Engineer: How does a binder cover a patch of exposed leucines while also satisfying the charged side chains around it? That is the problem at this site on dihydrofolate reductase from Candidatus Lloydbacteria.

The target sequence: MYISIIAAMDQRGLIGNDGKIPWMGKLPADMARFRKATMGHPIIMGRKTYESIGKPLEGRTNIVLSASGNLKRGGIIPARNKDEALLYALSSPGAENIFVIGGANVYAQFLGDAATLLFTVVEGEFKGDTHFPAFEKGDWELTYNRRYEADEKNAFPYEFQLFDRR

The starting minibinder, 76 residues long: MKEERKKRRKENFKELKEKLKKILKDEEKFVDKYLGKKDDPKARKEMSKELSKLFKQGWEIRKEARKKFEDDEDEQ

Here is the predicted structure of the unmutated complex.
């Protein structure tokens, strides 16, 4: 098994503003890619990310990090720390690829163990307060990228990027 | 060409899955060993070390599998 980090950000690494995604609902092609990549696999997220999504994502084991462990268990698995989350993910369907889906603190906790980074880089000027954590880019090789223009359904140009750990 | 590329990609992913499963030969025993001991500091330290080993092996296998996908332009 290996860990994949999946994130959407602007060109400055911005991933959120006041608990919301700045391009929410404006990039359905990216949402479809996210769903396709994660379907059938365990997904690990922070409490705030889960609250922003609002419900468990279908077809995937939803693991939510909360230090207190006091989350209601309506279709999710609460984990008190990174190692518990990984232990639950290993016992889940699709554990050969475990996805970490945010937010910033959770990304930071898993970066040291991740084998791949799946980034969507959105082109635009966005305001926000939360950024993807700093990481040593020299440890990563860009092995695939493709840029897409804005269209009728996708309000901004964006680039999908796949990084493999060196 | 397109159908052959699709078939080869599916086989590469299947091979990747099989190699990754071999890293953890007995997932149920691994989980059972540590899930019941997750509050024991000694077991937690051991578990953290074993998890680190496991995922390091996984990214090496992923890296080798990625070399097989280098010729595919429609990579996901």

Analyst: The binder lays two helices across target L86, L87 and L90, with salt bridges to target R80 and D164 at the edges. All structures and binding changes here are computed, and none is confirmed by measurement.

Engineer: Does the binder swap L35Q compromise binding relative to the start?

Analyst: Yes, it is predicted to. Binder L35, in helix 1, only grazes target L87 and Y88. Glutamine brushes target L87 and S91, while binder L20 and L24 lose their packing. A polar amide probably suits this greasy surface less well.

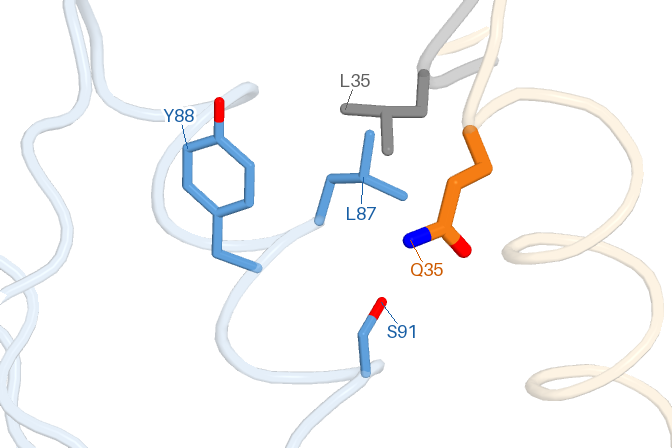
L35Q near target L87, Y88 and S91, with the old side chain gray, the new one orange and target residues blue. Each close-up shows one of several predicted models, with close polar atoms joined by dashes; the discussion ignores those that don't recur across predictions.

Engineer: Is binding lost with L35R?

Analyst: Yes, predicted binding declines sharply. The variant has no reliable placement on the target, so there are no new contacts to read. A charge beside target L87 and Y88 may cost even more than an amide.

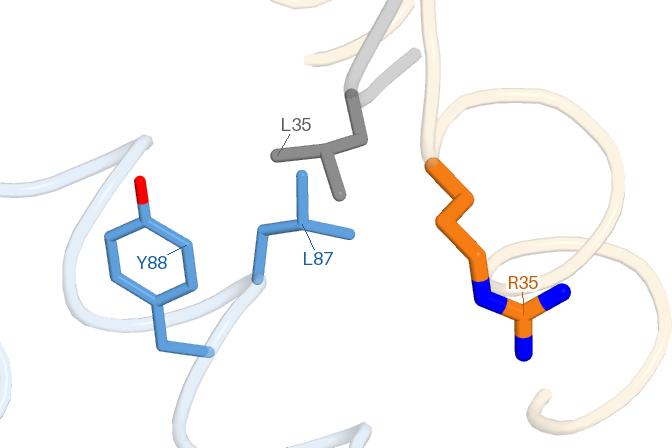
L35R beside target L87 and Y88.

Engineer: Tighter or looser binding after F55R?

Analyst: Much looser, as modelled. Binder F55, in helix 2, nestles among target M1, Y2, I3, L86 and I98. With arginine, no convincing complex emerges, plausibly because these largely nonpolar neighbours cannot compensate a buried charge.

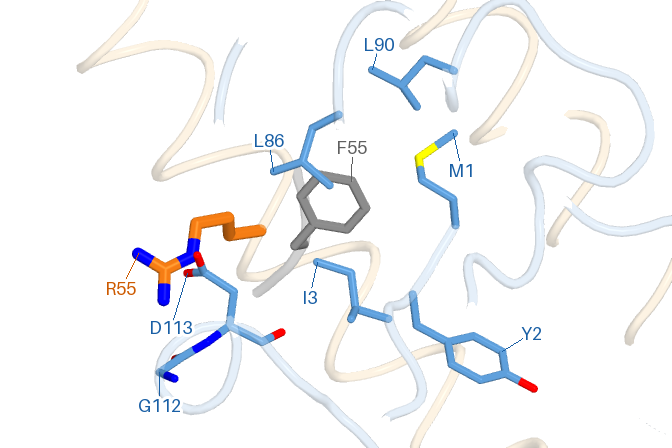
F55R laid onto the earlier design's pose, among target residues including M1, Y2, I3 and L86.

Engineer: Is the E27A variant an upgrade or a downgrade?

Analyst: A predicted upgrade, and it becomes the running best. Binder E27, in helix 1, skims target M1 and L90, whereas alanine sits against M1. Binder K38 also gains target Y88, although binder L20 and L24 lose their packing. Removing a carboxylate from a hydrophobic edge may be what helps.

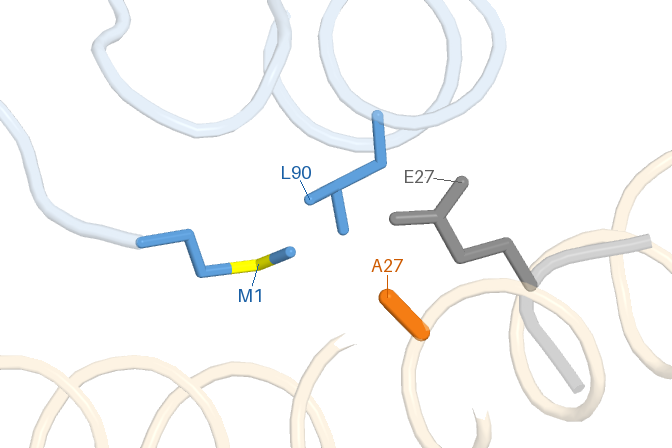
E27A beside target M1 and L90.

Engineer: Does G58E compromise binding relative to the running best?

Analyst: Yes, computed binding suffers. Binder G58, in helix 2, hardly reaches target M1. Glutamate hydrogen-bonds to that residue's backbone and presses on target M1 and Y2, but binder A27 loses M1 and binder L54 loses target L90. The added bulk may disturb the neighbouring fit.

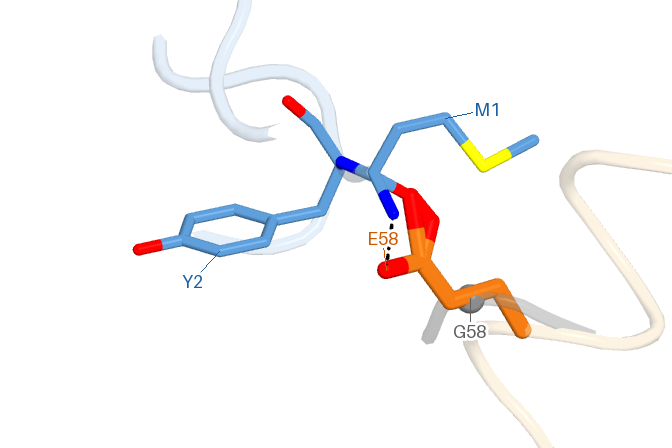
G58E beside target M1 and Y2.

Engineer: Is binding lost with L51Y+W59R?

Analyst: Yes, it is expected to decline. In helix 2, binder Y51 keeps leucine's contacts with target D83 and L86 and adds a hydrogen bond to D83, while binder S48 loses its own. Binder W59 lies against target A115 and R165; arginine keeps A115 and bonds to the target D113 backbone, but brings a positive charge near R165. Repulsion is plausible, though this trial cannot separate the swaps.

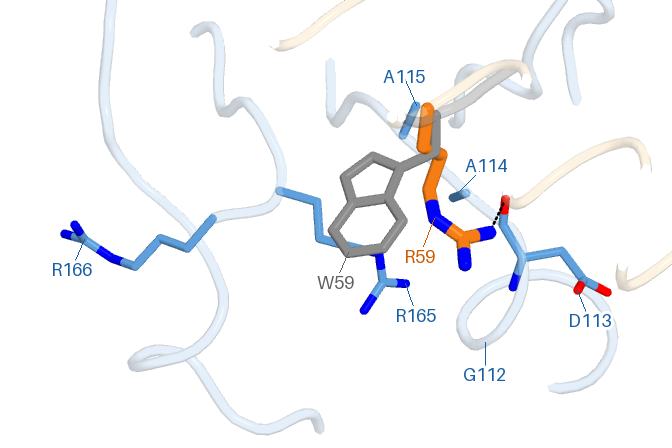
W59R among target residues including D113, A115 and R165.

Engineer: Tighter or looser after L54Q?

Analyst: Far looser, by prediction. Binder L54, in helix 2, rests on target M1 and L90, which glutamine scarcely reaches. Binder A27 also loses target M1, and binder L35 and K38 lose target Y88. The leucine seems to seat the surrounding interface through hydrophobic packing.

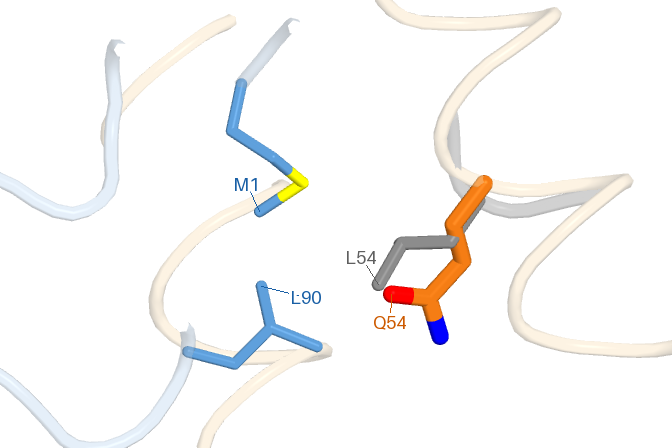
L54Q beside target M1 and L90.

Engineer: Is D39S an upgrade or a downgrade for binding?

Analyst: A computed downgrade. Binder D39, in the loop, forms a salt bridge with target R80, though it also lies near the acidic target E84. Serine offers R80 only a hydrogen bond, which suggests that the charge pair is worth the nearby repulsion.

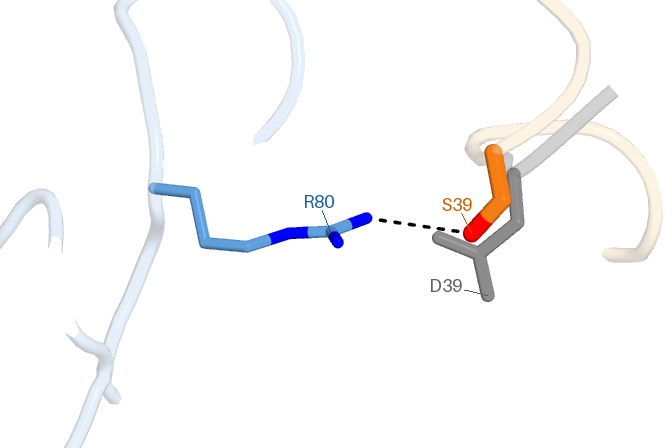
D39S beside target R80.

Engineer: Does L20R compromise binding?

Analyst: No, it's a predicted improvement, and it joins E27A in the running best. At this helix 1 position, neither leucine nor arginine now has a lasting contact with the target, so the contacts don't explain the gain.

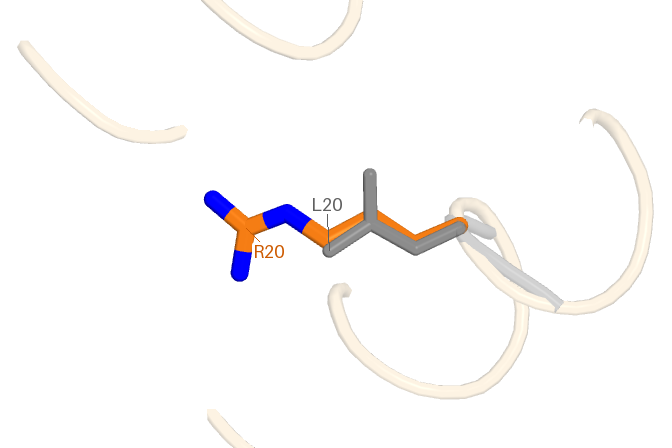
L20R, with no target residue close enough to draw.

Engineer: Is binding lost with Y34F+L35Y?

Analyst: No, modelled binding is roughly preserved, and the running best stands. Either ring at binder position 34 just brushes target L87. Binder Y35 covers target L87 and Y88, as leucine does in the running best, and binder K38 gains L87. An aromatic ring appears to supply adequate nonpolar surface, at least in this pair.

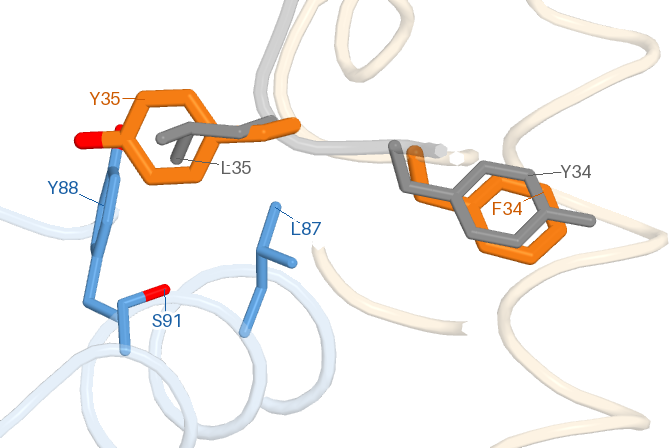
Y34F+L35Y near target L87, Y88 and S91.

Engineer: Tighter or looser after L35M+F55I?

Analyst: Tighter in the prediction, and both swaps are carried forward. Binder M35 keeps leucine's contacts with target L87 and Y88. Binder I55 touches target I3 and D113, giving up phenylalanine's reach to target M1, Y2, L86, L90 and I98. Meanwhile binder W59 gains a hydrogen bond to the D113 backbone, and binder L24 meets target E96. The smaller side chain may let helix 2 settle differently, but neither swap can take the credit alone.

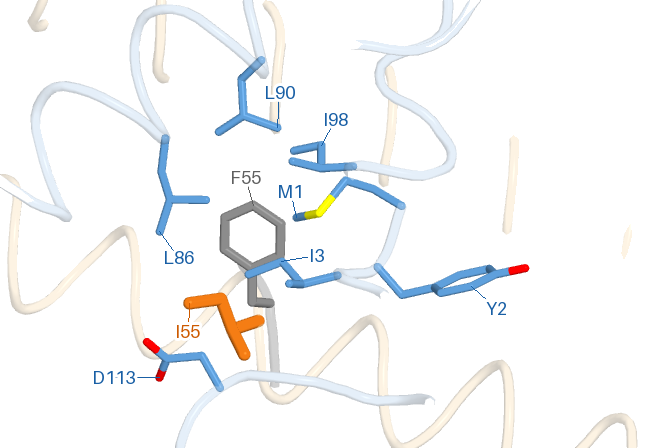
F55I among target residues including I3, L86 and D113.

Engineer: Is the L24P variant an upgrade or a downgrade?

Analyst: A downgrade, as computed. Binder L24 leans on target E96, while proline makes no stable contact, and binder R62 loses its hydrogen bond to target Y2. Proline lacks a backbone amide hydrogen, so it may also distort helix 1.

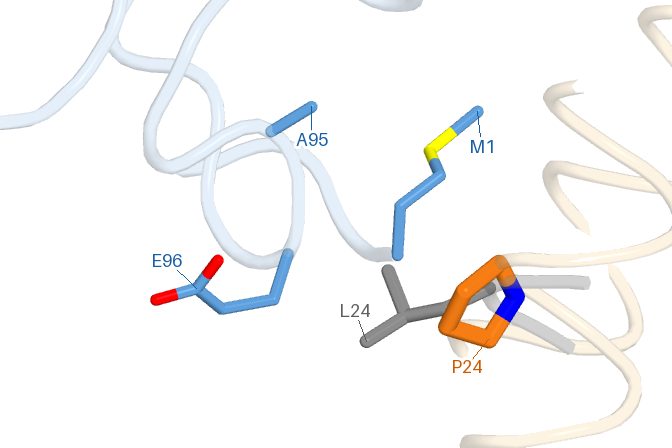
L24P near target M1, A95 and E96.

Engineer: Does I23N+F30W compromise binding relative to the running best?

Analyst: No, it is predicted to roughly match it, and the pair is not kept. In helix 1, binder N23 trades isoleucine's packing against target M1 for a hydrogen bond to its backbone. Binder W30 covers target L87 and L90 as phenylalanine does. Nearby packing shifts, and gains and losses may cancel.

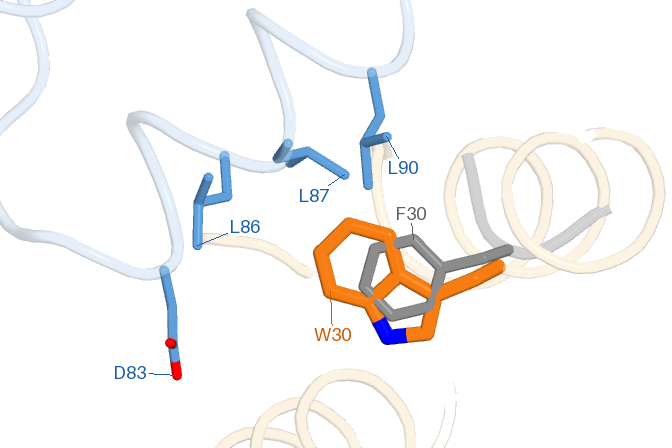
F30W near target D83, L86, L87 and L90.

Engineer: Is binding lost with Y34H+K63F?

Analyst: Yes, modelled binding declines. Binder H34, like tyrosine, only grazes target L87. In helix 2, binder K63 lies along target R166, a contact phenylalanine doesn't hold. Binder I23 and K38 also lose target M1 and E84, respectively. Either swap could be responsible.

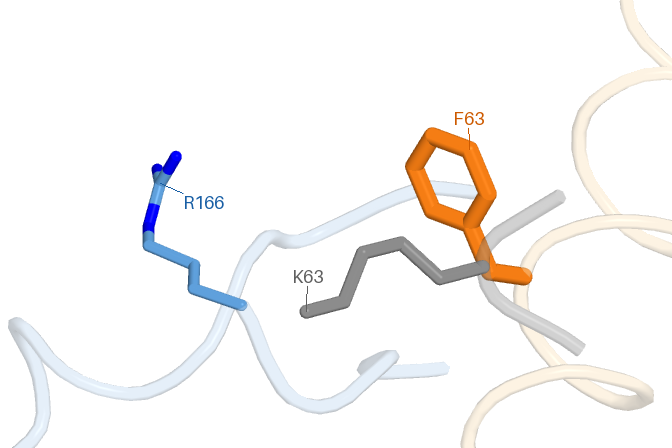
K63F near target R166.

Engineer: Tighter or looser after F30W alone?

Analyst: Neither, really, in the prediction, so binder F30 stays. Both rings lie across target L87 and L90. With tryptophan, binder A27, V31 and M47 pick up contacts on those same leucines, yet to no clear benefit. Phenylalanine may already cover them well enough.

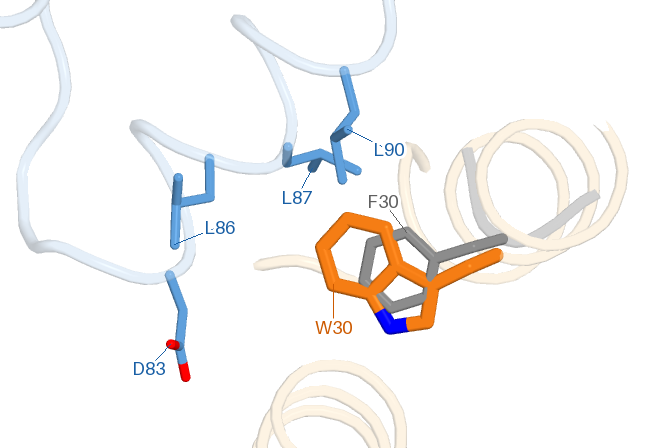
F30W beside target D83, L86, L87 and L90.

Engineer: Is K67E an upgrade or a downgrade?

Analyst: Neither; it is computed as a sideways move and isn't kept. Lysine and glutamate both lack a lasting target contact at this helix 2 position, which probably explains why reversing the charge matters so little.

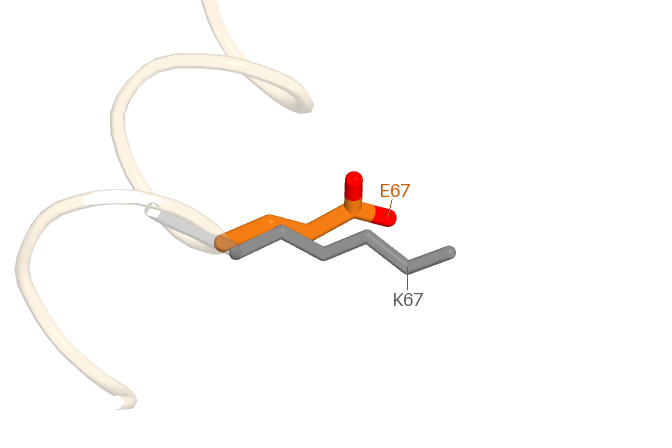
K67E, with no target residue near enough to draw.

Engineer: Does F13E compromise binding?

Analyst: No, expected binding is about level, and the running best is unchanged. Neither side chain engages the target from this part of helix 1, so the interface seems indifferent to the swap.

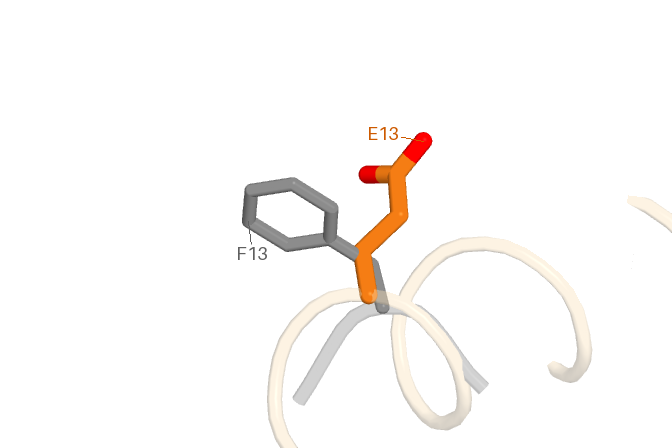
F13E, with no target residue close enough to show.

Engineer: Which design is best overall?

Analyst: The one carrying L20R+E27A+L35M+F55I. It is predicted to bind far better than the start, with a confidently modelled interface.

Its sequence: MKEERKKRRKENFKELKEKRKKILKDAEKFVDKYMGKKDDPKARKEMSKELSKLIKQGWEIRKEARKKFEDDEDEQ

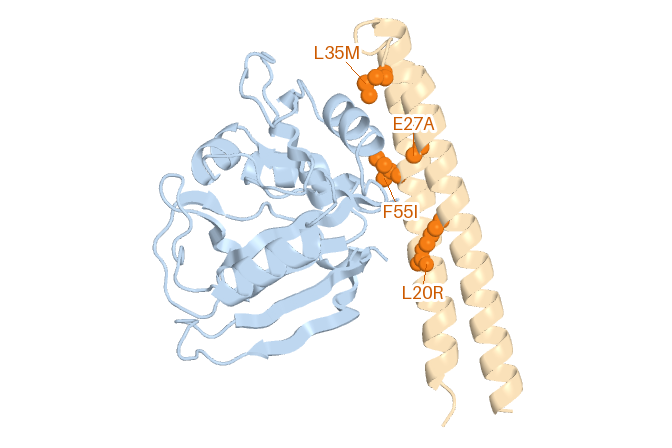
The final complex, with the target pale blue, the binder pale orange and the side chains changed by L20R+E27A+L35M+F55I as orange spheres.

Engineer: What does this target want from a binder?

Analyst: The predictions favor a nonpolar centre. Binder F30, V31 and M35 cover the target helix around L87, Y88 and L90, while binder L51 meets target L86 and binder I55 meets target I3. They also favor leucine at binder position 54, small residues at 27 and 58 and, for unclear reasons, arginine at 20.

Around that centre they favor matched polar partners: binder D39 with target R80, binder S48 with target D83, binder R62 with target D164 and Y2, and binder R66 with target E141. Binder W59 supplies both a broad ring against target A115 and R165 and a hydrogen bond to the target D113 backbone.

They disfavor glutamine or arginine at binder position 35, glutamine at 54, arginine at 55, glutamate at 58, proline at 24 and loss of the charge at 39. Extra contacts alone are a poor guide: the predictions favor side chains that keep the hydrophobic centre seated and the edge charges paired.